The target was the ribonuclease VapC from Microbacterium. Its binding site ran across exposed strands and the N-terminus, with helices and loops on either side.

Target sequence: MIYLDTSAAAKALIDEDGSDPVRRLFADGTAFISSKLLAVELHAVADRRMISADAAQELLDRVALVALNDGILDEAVSMHSGLRTLDALHLATAVRLKDVVTGILTFDTELADAAARQDIRAVVA

Starting minibinder: DAEEEFREILRSGDLAGFAQFLLEQVEEVRRSPGRSRRERRRSRREIARFAREFQEYYRERFARQ

Computed backbone of the complex, before any changes:
């Protein structure tokens, strides 16, 4: 499965550079997994861009969302990734799911670099 | 029974339930102090199988649109 972060999900929600490859992955039936944090973040993106909450929710309904737990929080602390808090939680979620995550789809180069150090390759959209 | 739970998730199409199921399976392997290296490797192969079967289900459900 491919771990989906907020920057990549935003590409599927709005029409900008990089959106077409992301939408193609969705249309091809790529199985995405992410943190429950994505639900909060993508709705905030929709609010800021004046996109309907229904459009954001429709995208979120296609993503397998994992709730935060103590193991993920402890992983985020112990990794010392140097990422912003939300990105560190996304990385920790992907690392805890490393047995089933074969790559990360993100447009955030700091997150992609941190994921690579955890042996999670960045998917090039 | 993990197999029974997985089949129920596929039958219902519950994506959030599947995400939680995978996390619980992964956490169980990490929290199993009495397991050998071979036993942990077998458990990881089973988790990978669940993930592959879910990816096939997901493709059939969403790619046909």
């Amino acid at each position: 499965m491919i771990y989906l972060d907020t920057s990549a999900a935003a590409k599927a929600l709005i029409d900008e550079d990089g959106s077409d490859p992301v939408r193609r992955l969705f249309a091809d039936g790529t199985a995405f997994i992410s943190s429950k944090l994505l639900a909060v973040e993508l709705h905030a993106v929709a609010d800021r861009r004046m996109i309907s909450a229904d459009a954001a929710q429709e995208l979120l309904d296609r993503v397998a969302l994992v709730a935060l737990n103590d193991g993920i929080l402890d992983e985020a602390v112990s990794m010392h990734s140097g990422l912003r808090t939300l990105d560190a939680l996304h990385l920790a979620t992907a690392v805890r799911l490393k047995d089933v995550v074969t790559g990360i789809l993100t447009f955030d180069t700091e997150l992609a670099d941190a994921a690579a150090r955890q042996d999670i390759r960045a998917v090039v959209a | 029974d993990a197999e029974e739970e997985f089949r129920e998730i596929l039958r219902s199409g519950d994506l959030a339930g599947f995400a939680q199921f995978l996390l619980e399976q992964v956490e169980e392997v990490r929290r199993s102090p009495g397991r050998s290296r071979r036993e942990r490797r077998r458990s990881r192969r089973e988790i990978a199988r669940f993930a592959r079967e879910f990816q096939e289900y997901y493709r059939e459900r969403f790619a046909r649109q």

No experiment stands behind what follows: structures and binding outcomes alike are computed predictions.

At the outset, the binder's helix 2 lay across target Ala64, Leu65 and Val66 and reached Arg96, while helix 3 met target Val100, Met1 and the loop from Gly29 to Ala31. Each design was made from, and compared with, the best so far, which I'll call the reference.

## Design 1: F54P

We begin in helix 3, where binder Phe54 rested against target Met1. Carrying F54P, the binder was predicted to attach far less firmly. No reliable complex emerged. Proline removes both the aromatic ring and a backbone hydrogen bond donor, so the helix probably suffered along with the contact.

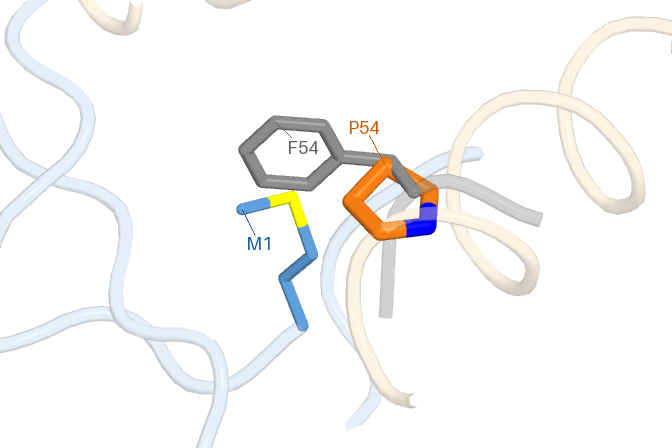
F54P beside target Met1, with the old side chain gray, the new one orange and the target blue. Dashes in these pictures mark polar contacts in a single prediction; the text follows the consensus of the predictions, so the two can differ.

## Design 2: A19G/Y58T

Binder Ala19 sat on target Ala64, Leu65 and Val66. Binder Tyr58 covered target Gly29 to Ala31 and Arg62, hydrogen bonding to that arginine's backbone. Computed affinity following A19G/Y58T turned out lower. Gly19 hardly reached the target, while Thr58 touched Ala31 and bonded to the Gly29 backbone. This pair alone couldn't tell us which mutation was responsible.

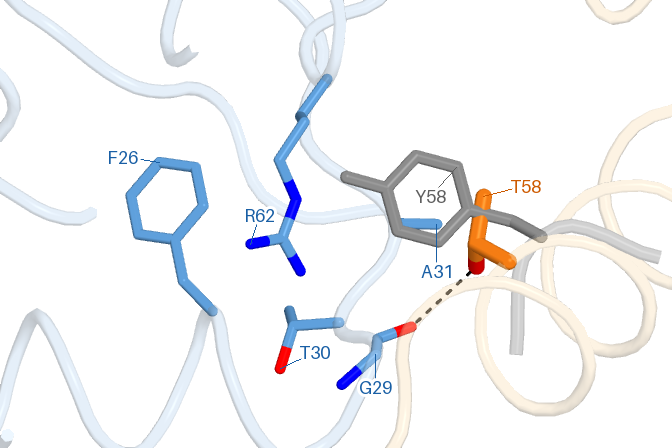
Y58T with target Gly29, Thr30, Ala31 and Arg62.

## Design 3: L15I/A19W

In helix 2, binder Leu15 touched target Arg62 and Ala64, a turn away from Ala19 on the strand. Introducing L15I/A19W sharply decreased predicted affinity. The binder had no dependable placement. Tryptophan was probably too large for the alanine's space, though isoleucine may have contributed.

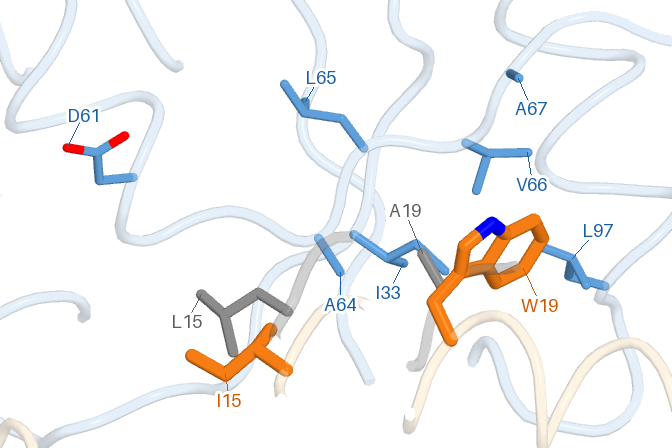
L15I/A19W with target Ile33, Asp61, Ala64, Leu65 and Val66.

## Design 4: Y58T

Now take Y58T alone, replacing the binder ring that spanned target Gly29 to Ala31 and Arg62. Under this variant, the modelled interaction was favoured, and it became the reference. Thr58 touched target Ala31 and hydrogen bonded to the Gly29 backbone. Binder Phe54 also gained Ala31, and binder Arg59 formed a main-chain bond with Gly29, although binder Leu23 lost Val66 and Gln55 lost its bond to Met1. The smaller residue may have let helix 3 settle against the loop. That pointed to glycine as the liability in design 2.

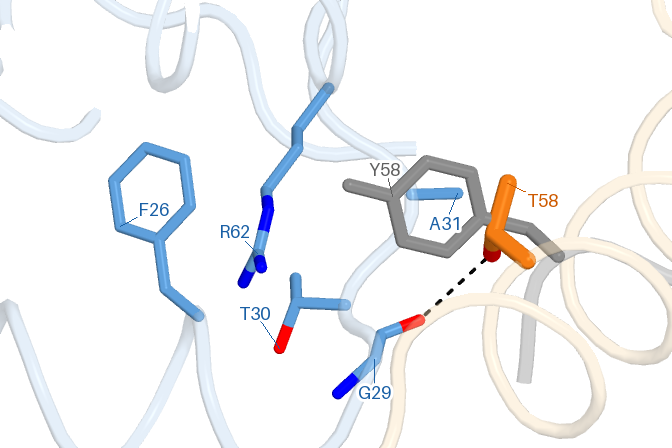
Y58T with target Phe26, Gly29, Thr30, Ala31 and Arg62.

## Design 5: L23D/A51R

Binder Leu23 lay against target Leu97, and binder Ala51 against target Val100. With L23D/A51R, the binder was expected to hold far less firmly. No trustworthy arrangement was found. Both mutations put charges against nonpolar side chains, where shedding water would probably be costly.

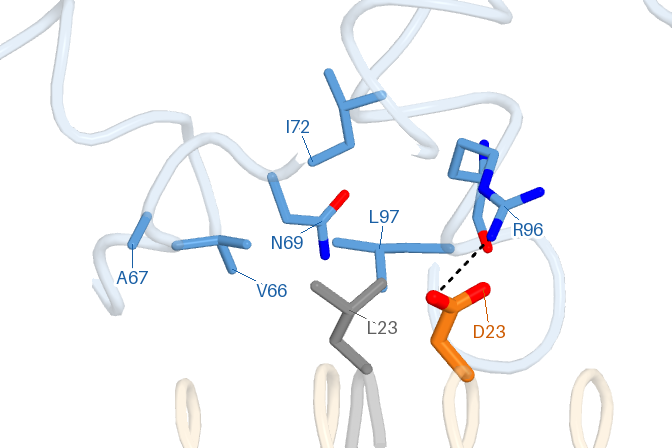
L23D with target Val66, Ile72, Arg96 and Leu97.

## Design 6: F18E

Binder Phe18, in helix 2, leaned on target Met1. Predicted affinity following F18E was much lower. Glu18 found no lasting partner, binder Phe54 lost Met1 and Ala31, and binder Thr58 lost its Gly29 bond, despite gains at binder Leu23 and Gln55. The ring may therefore have helped position the neighbouring helix.

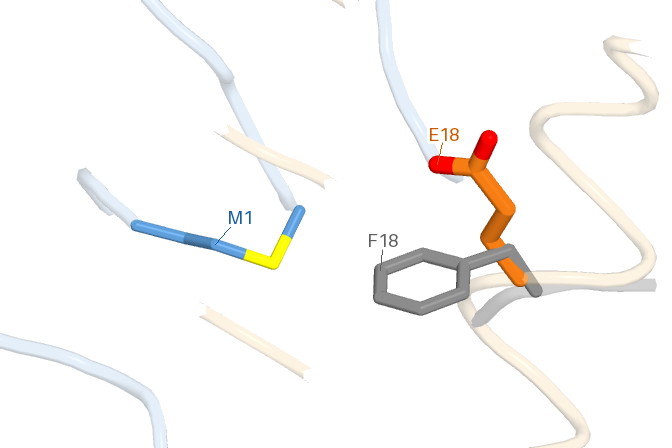
F18E beside target Met1.

## Design 7: E27D/R64L

Binder Glu27 made a salt bridge with target Arg96 and a hydrogen bond to Asn69. In the binder's tail, Arg64 touched target Ala27 and bonded to it backbone to backbone, near the like-charged target Arg62. Introducing E27D/R64L left computed affinity about unchanged, so the reference stayed. Asp27 kept the bridge without the Asn69 bond, and Leu64 kept both Ala27 interactions, which apparently sufficed.

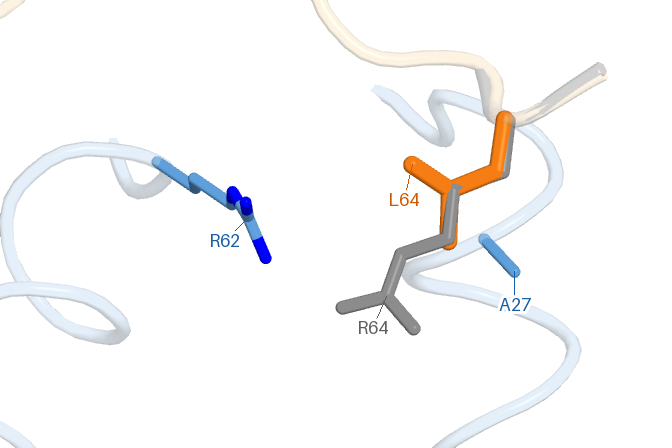
R64L with target Ala27 and Arg62.

## Design 8: R64W

The same binder arginine, lying against target Ala27, next became tryptophan. Under R64W, the predicted interaction was disfavoured. The backbone bond survived, but the packing against Ala27 disappeared. Perhaps the bulky ring fitted this edge less easily than leucine had.

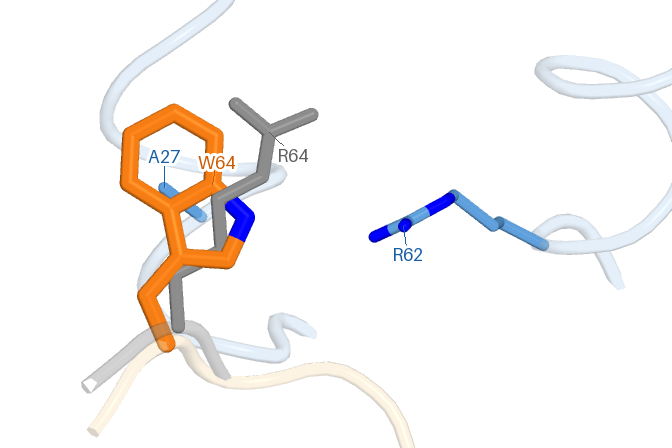
R64W with target Ala27 and Arg62.

## Design 9: R59S/F62R

Late in helix 3, binder Arg59 shared a backbone bond with target Gly29, and binder Phe62 rested on target Arg62. Carrying R59S/F62R, the binder was modelled as attaching much less firmly. Ser59 still bonded to Gly29, and the new arginine reached target Phe26 and Gly29 but sat near the target's own Arg62. Binder Phe54 lost its packing and Thr58 its hydrogen bond. Repulsion may have shifted the helix, though neither mutation was tested alone.

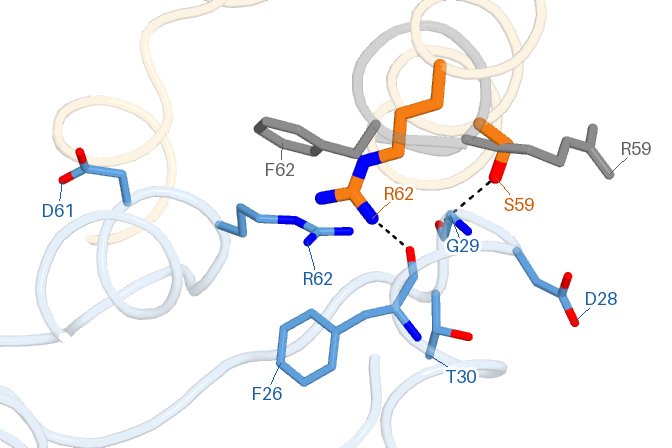
R59S/F62R with target Phe26, Gly29 and Arg62.

## Design 10: R31Y/F54D

Binder Arg31 sat in a loop near target Arg96, while binder Phe54 touched target Met1, Ala31 and Ala64. Computed affinity following R31Y/F54D turned out far lower. The binder couldn't be placed with confidence. A carboxylate in that nonpolar patch probably outweighed any relief from removing a like charge.

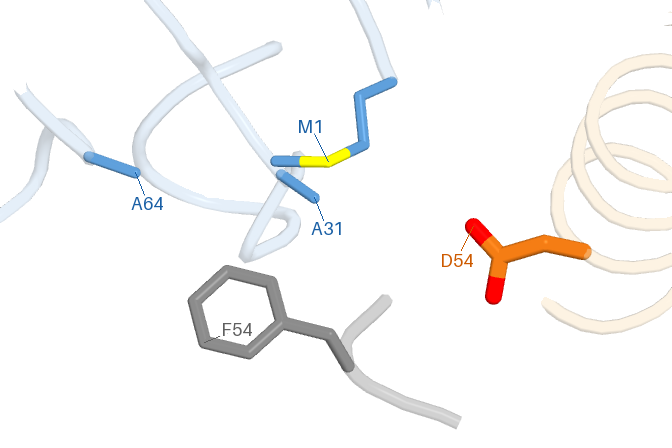
F54D, laid onto the reference's pose, with target Met1, Ala31 and Ala64.

## Design 11: A63G/R64P

Back in the tail, binder Ala63 touched target Asp28, and Arg64 held target Ala27. Introducing A63G/R64P left predicted affinity essentially unchanged, and neither mutation was kept. Gly63 only grazed the target, while Pro64 met Asp28 and gave up the Ala27 interactions. Those seemed dispensable, so lost packing alone probably didn't explain design 8.

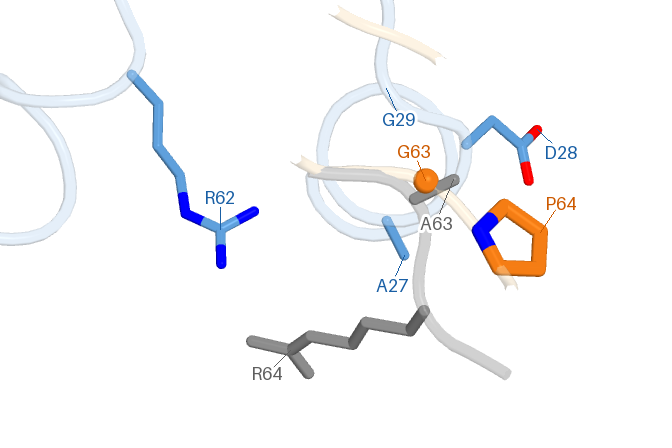
A63G/R64P with target Ala27, Asp28, Gly29 and Arg62.

## Design 12: Q55E

Binder Gln55, in helix 3, lay against target Ala31. Under Q55E, the modelled interaction was largely unaffected, and the reference stood. Glu55 kept Ala31, touched target Met1 and bonded to its backbone, while the backbone of binder Phe62 bonded to target Arg62. The cost of partly burying a charge may have offset those additions.

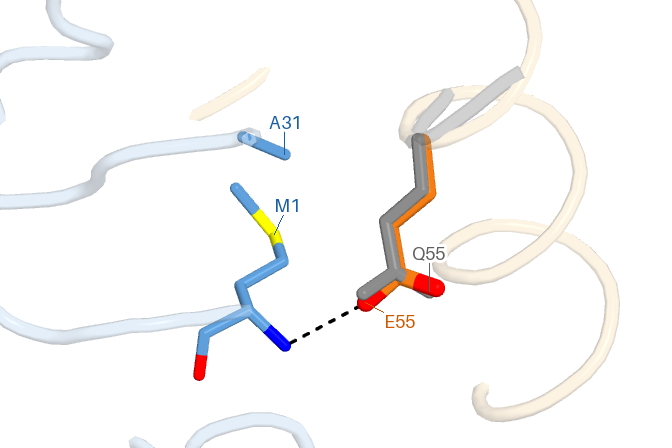
Q55E with target Met1 and Ala31.

## Design 13: R30E/Q55Y

Binder Arg30 faced the like charge of target Arg96, and binder Gln55 touched Ala31. With R30E/Q55Y, the binder was predicted to attach less firmly. Yet Glu30 formed a salt bridge with Arg96, Tyr55 kept Ala31, and binder Leu23 regained Val66. The contacts don't explain this result.

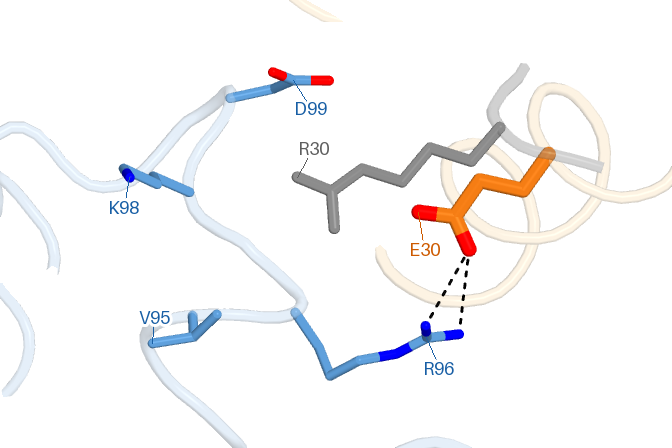
R30E with target Val95, Arg96, Lys98 and Asp99.

## Design 14: Q20E/A51V

Binder Gln20 only brushed target Val66 and Ala67, while binder Ala51 touched Val100. Computed affinity following Q20E/A51V turned out higher, and both mutations joined Y58T in the reference. Glu20 hydrogen bonded to the Ala67 backbone, and Val51 reached target Met1 as well as Val100. Binder Val26 also met Val100, although binder Leu23 left Leu97 and Arg44 lost its salt bridge to target Asp99. Fuller nonpolar packing, the new bond, or both could account for the gain.

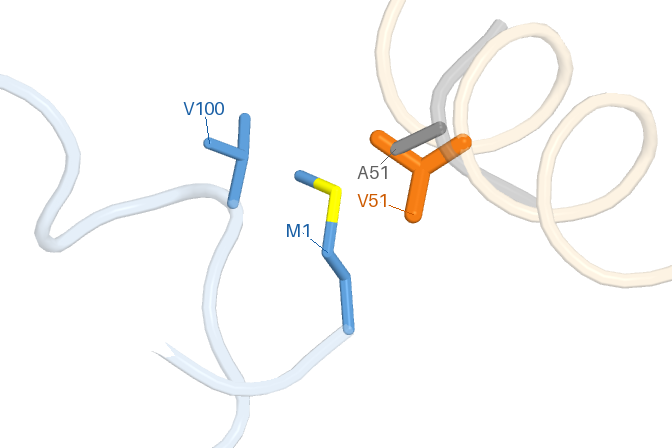
A51V with target Met1 and Val100.

## Design 15: R59P/F62M

We return to binder Arg59, bonded through its backbone to target Gly29, and binder Phe62, against target Arg62. Introducing R59P/F62M greatly decreased predicted affinity. No convincing complex remained. Proline plausibly distorted helix 3 beside the target's loop, though losing the ring may also have mattered.

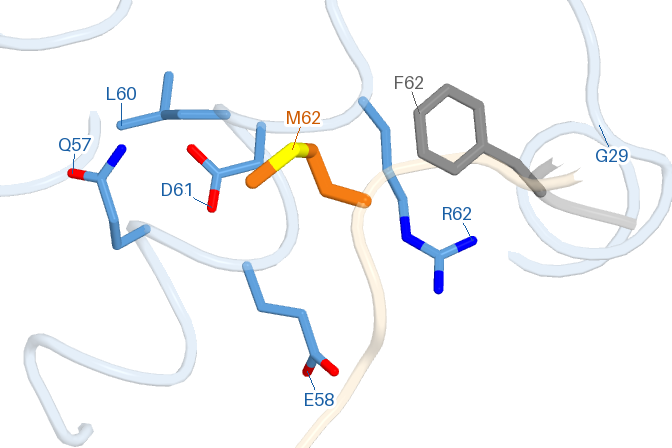
F62M, laid onto the reference's pose, with target Gly29, Asp61 and Arg62.

## Design 16: Q55E/A63G

In this reference, binder Gln55 touched target Ala31 and bonded to the Met1 backbone, while binder Ala63 met Asp28. Under Q55E/A63G, the computed interaction was about the same, and the pair wasn't retained. Glu55 preserved both contacts, Gly63 scarcely touched the target, and binder Leu23 regained Leu97. Both substitutions again looked tolerable.

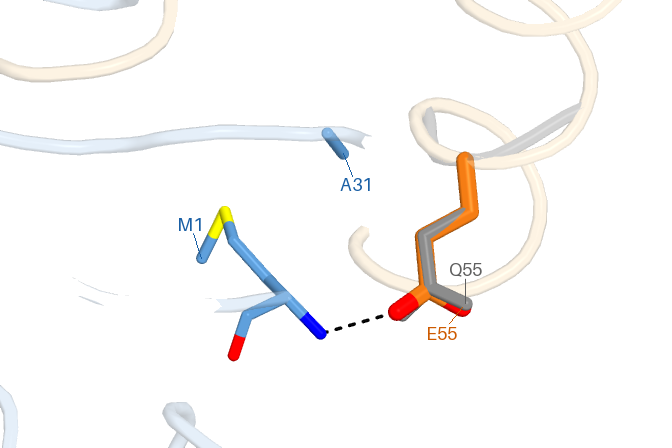
Q55E beside target Met1 and Ala31.

## Design 17: A19G

Here the only change was removing the methyl group of binder Ala19, which sat on target Ala64, Leu65 and Val66. Carrying A19G, the binder was expected to attach less firmly. Gly19 made only glancing contact, and binder Leu15 lost Ala64, though Phe54 picked it up and Glu20 settled against target Ala67. Alanine probably both filled a shallow space and steadied the helix, consistent with design 2.

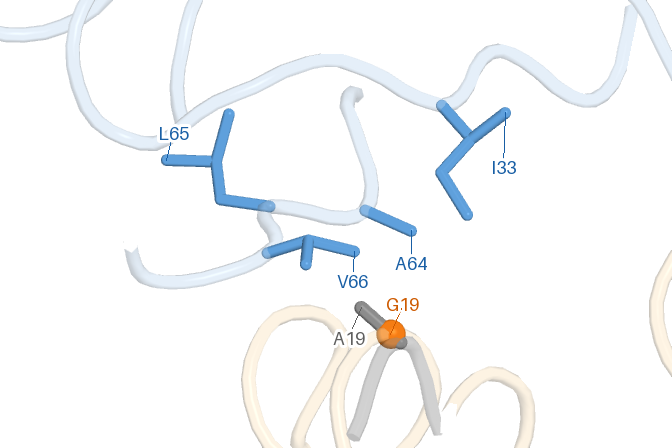
A19G with target Ile33, Ala64, Leu65 and Val66.

## Design 18: A16V/E27K

Along helix 2, binder Ala16 skimmed target Leu65, and Glu27 paired with target Arg96. Modelled affinity following A16V/E27K was far lower. There was no reliable structure to inspect. Lysine could have turned attraction into repulsion, and valine could have crowded the strand, but we can't separate the two.

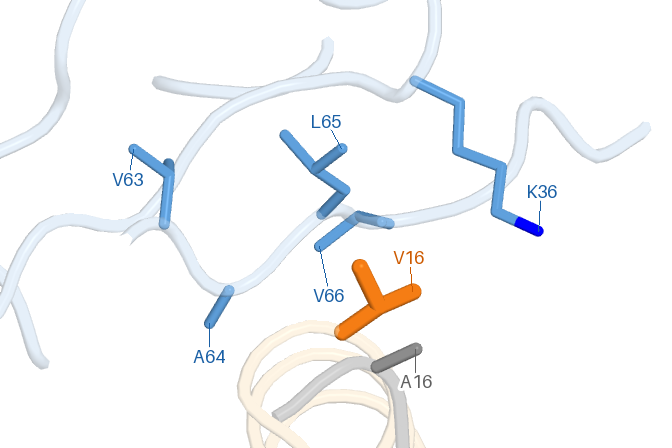
A16V, laid onto the reference's pose, with target Lys36, Ala64 and Leu65.

## Design 19: A19G/F54V

Binder Ala19 lay on the target strand around Leu65, and binder Phe54 on Met1 and Ala31. Introducing A19G/F54V decreased predicted affinity by a wide margin. Gly19 hardly met the strand, and Val54 kept only Met1. Binder Leu15, Leu22 and Val26 lost contacts, while Leu23 and Arg44 regained theirs. The drop exceeded that of A19G alone, suggesting that valine was too small to replace the ring.

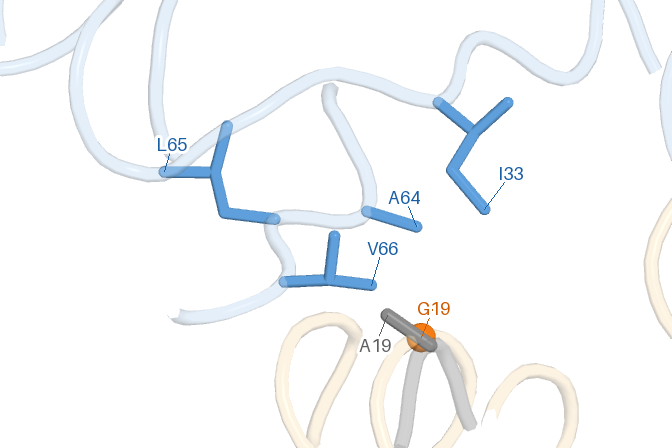
A19G beside target Ile33, Ala64, Leu65 and Val66.

## What the predictions favoured

The best overall was design 14, carrying Q20E/A51V/Y58T, and its predicted binding was far better than that of the starting binder.

Final sequence: DAEEEFREILRSGDLAGFAEFLLEQVEEVRRSPGRSRRERRRSRREIARFVREFQEYTRERFARQ

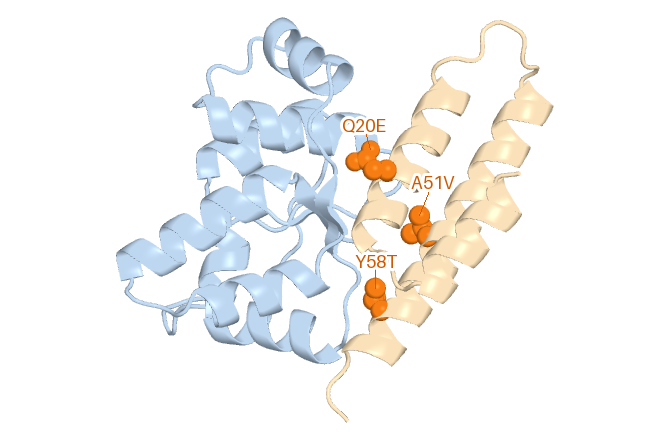
The final complex, with the target pale blue, the binder pale orange and the Q20E/A51V/Y58T side chains as orange spheres.

So what did this target want? The predictions favoured a nonpolar face over target Met1, Ala31 and Val100, built from binder Leu22, Val26, Val51 and a large ring at Phe54, with Phe18 probably in support. Against the target strand, they favoured alanine at binder position 19, with Leu15 alongside.

Around that core, they favoured hydrogen bonds to exposed target backbone. Threonine at binder position 58 was the one gain shown in isolation, while Glu20 was tested only together with Val51. The better designs also kept an acid at binder position 27 opposite target Arg96, and binder Phe62 against target Arg62. The tail was more forgiving, though not of tryptophan.

Finally, the predictions argued against proline in helix 3, charges on the nonpolar face, and glycine at binder position 19. With less certainty, because the mutations came in pairs, they also argued against bulk at that position and new positive charges beside the target's arginines.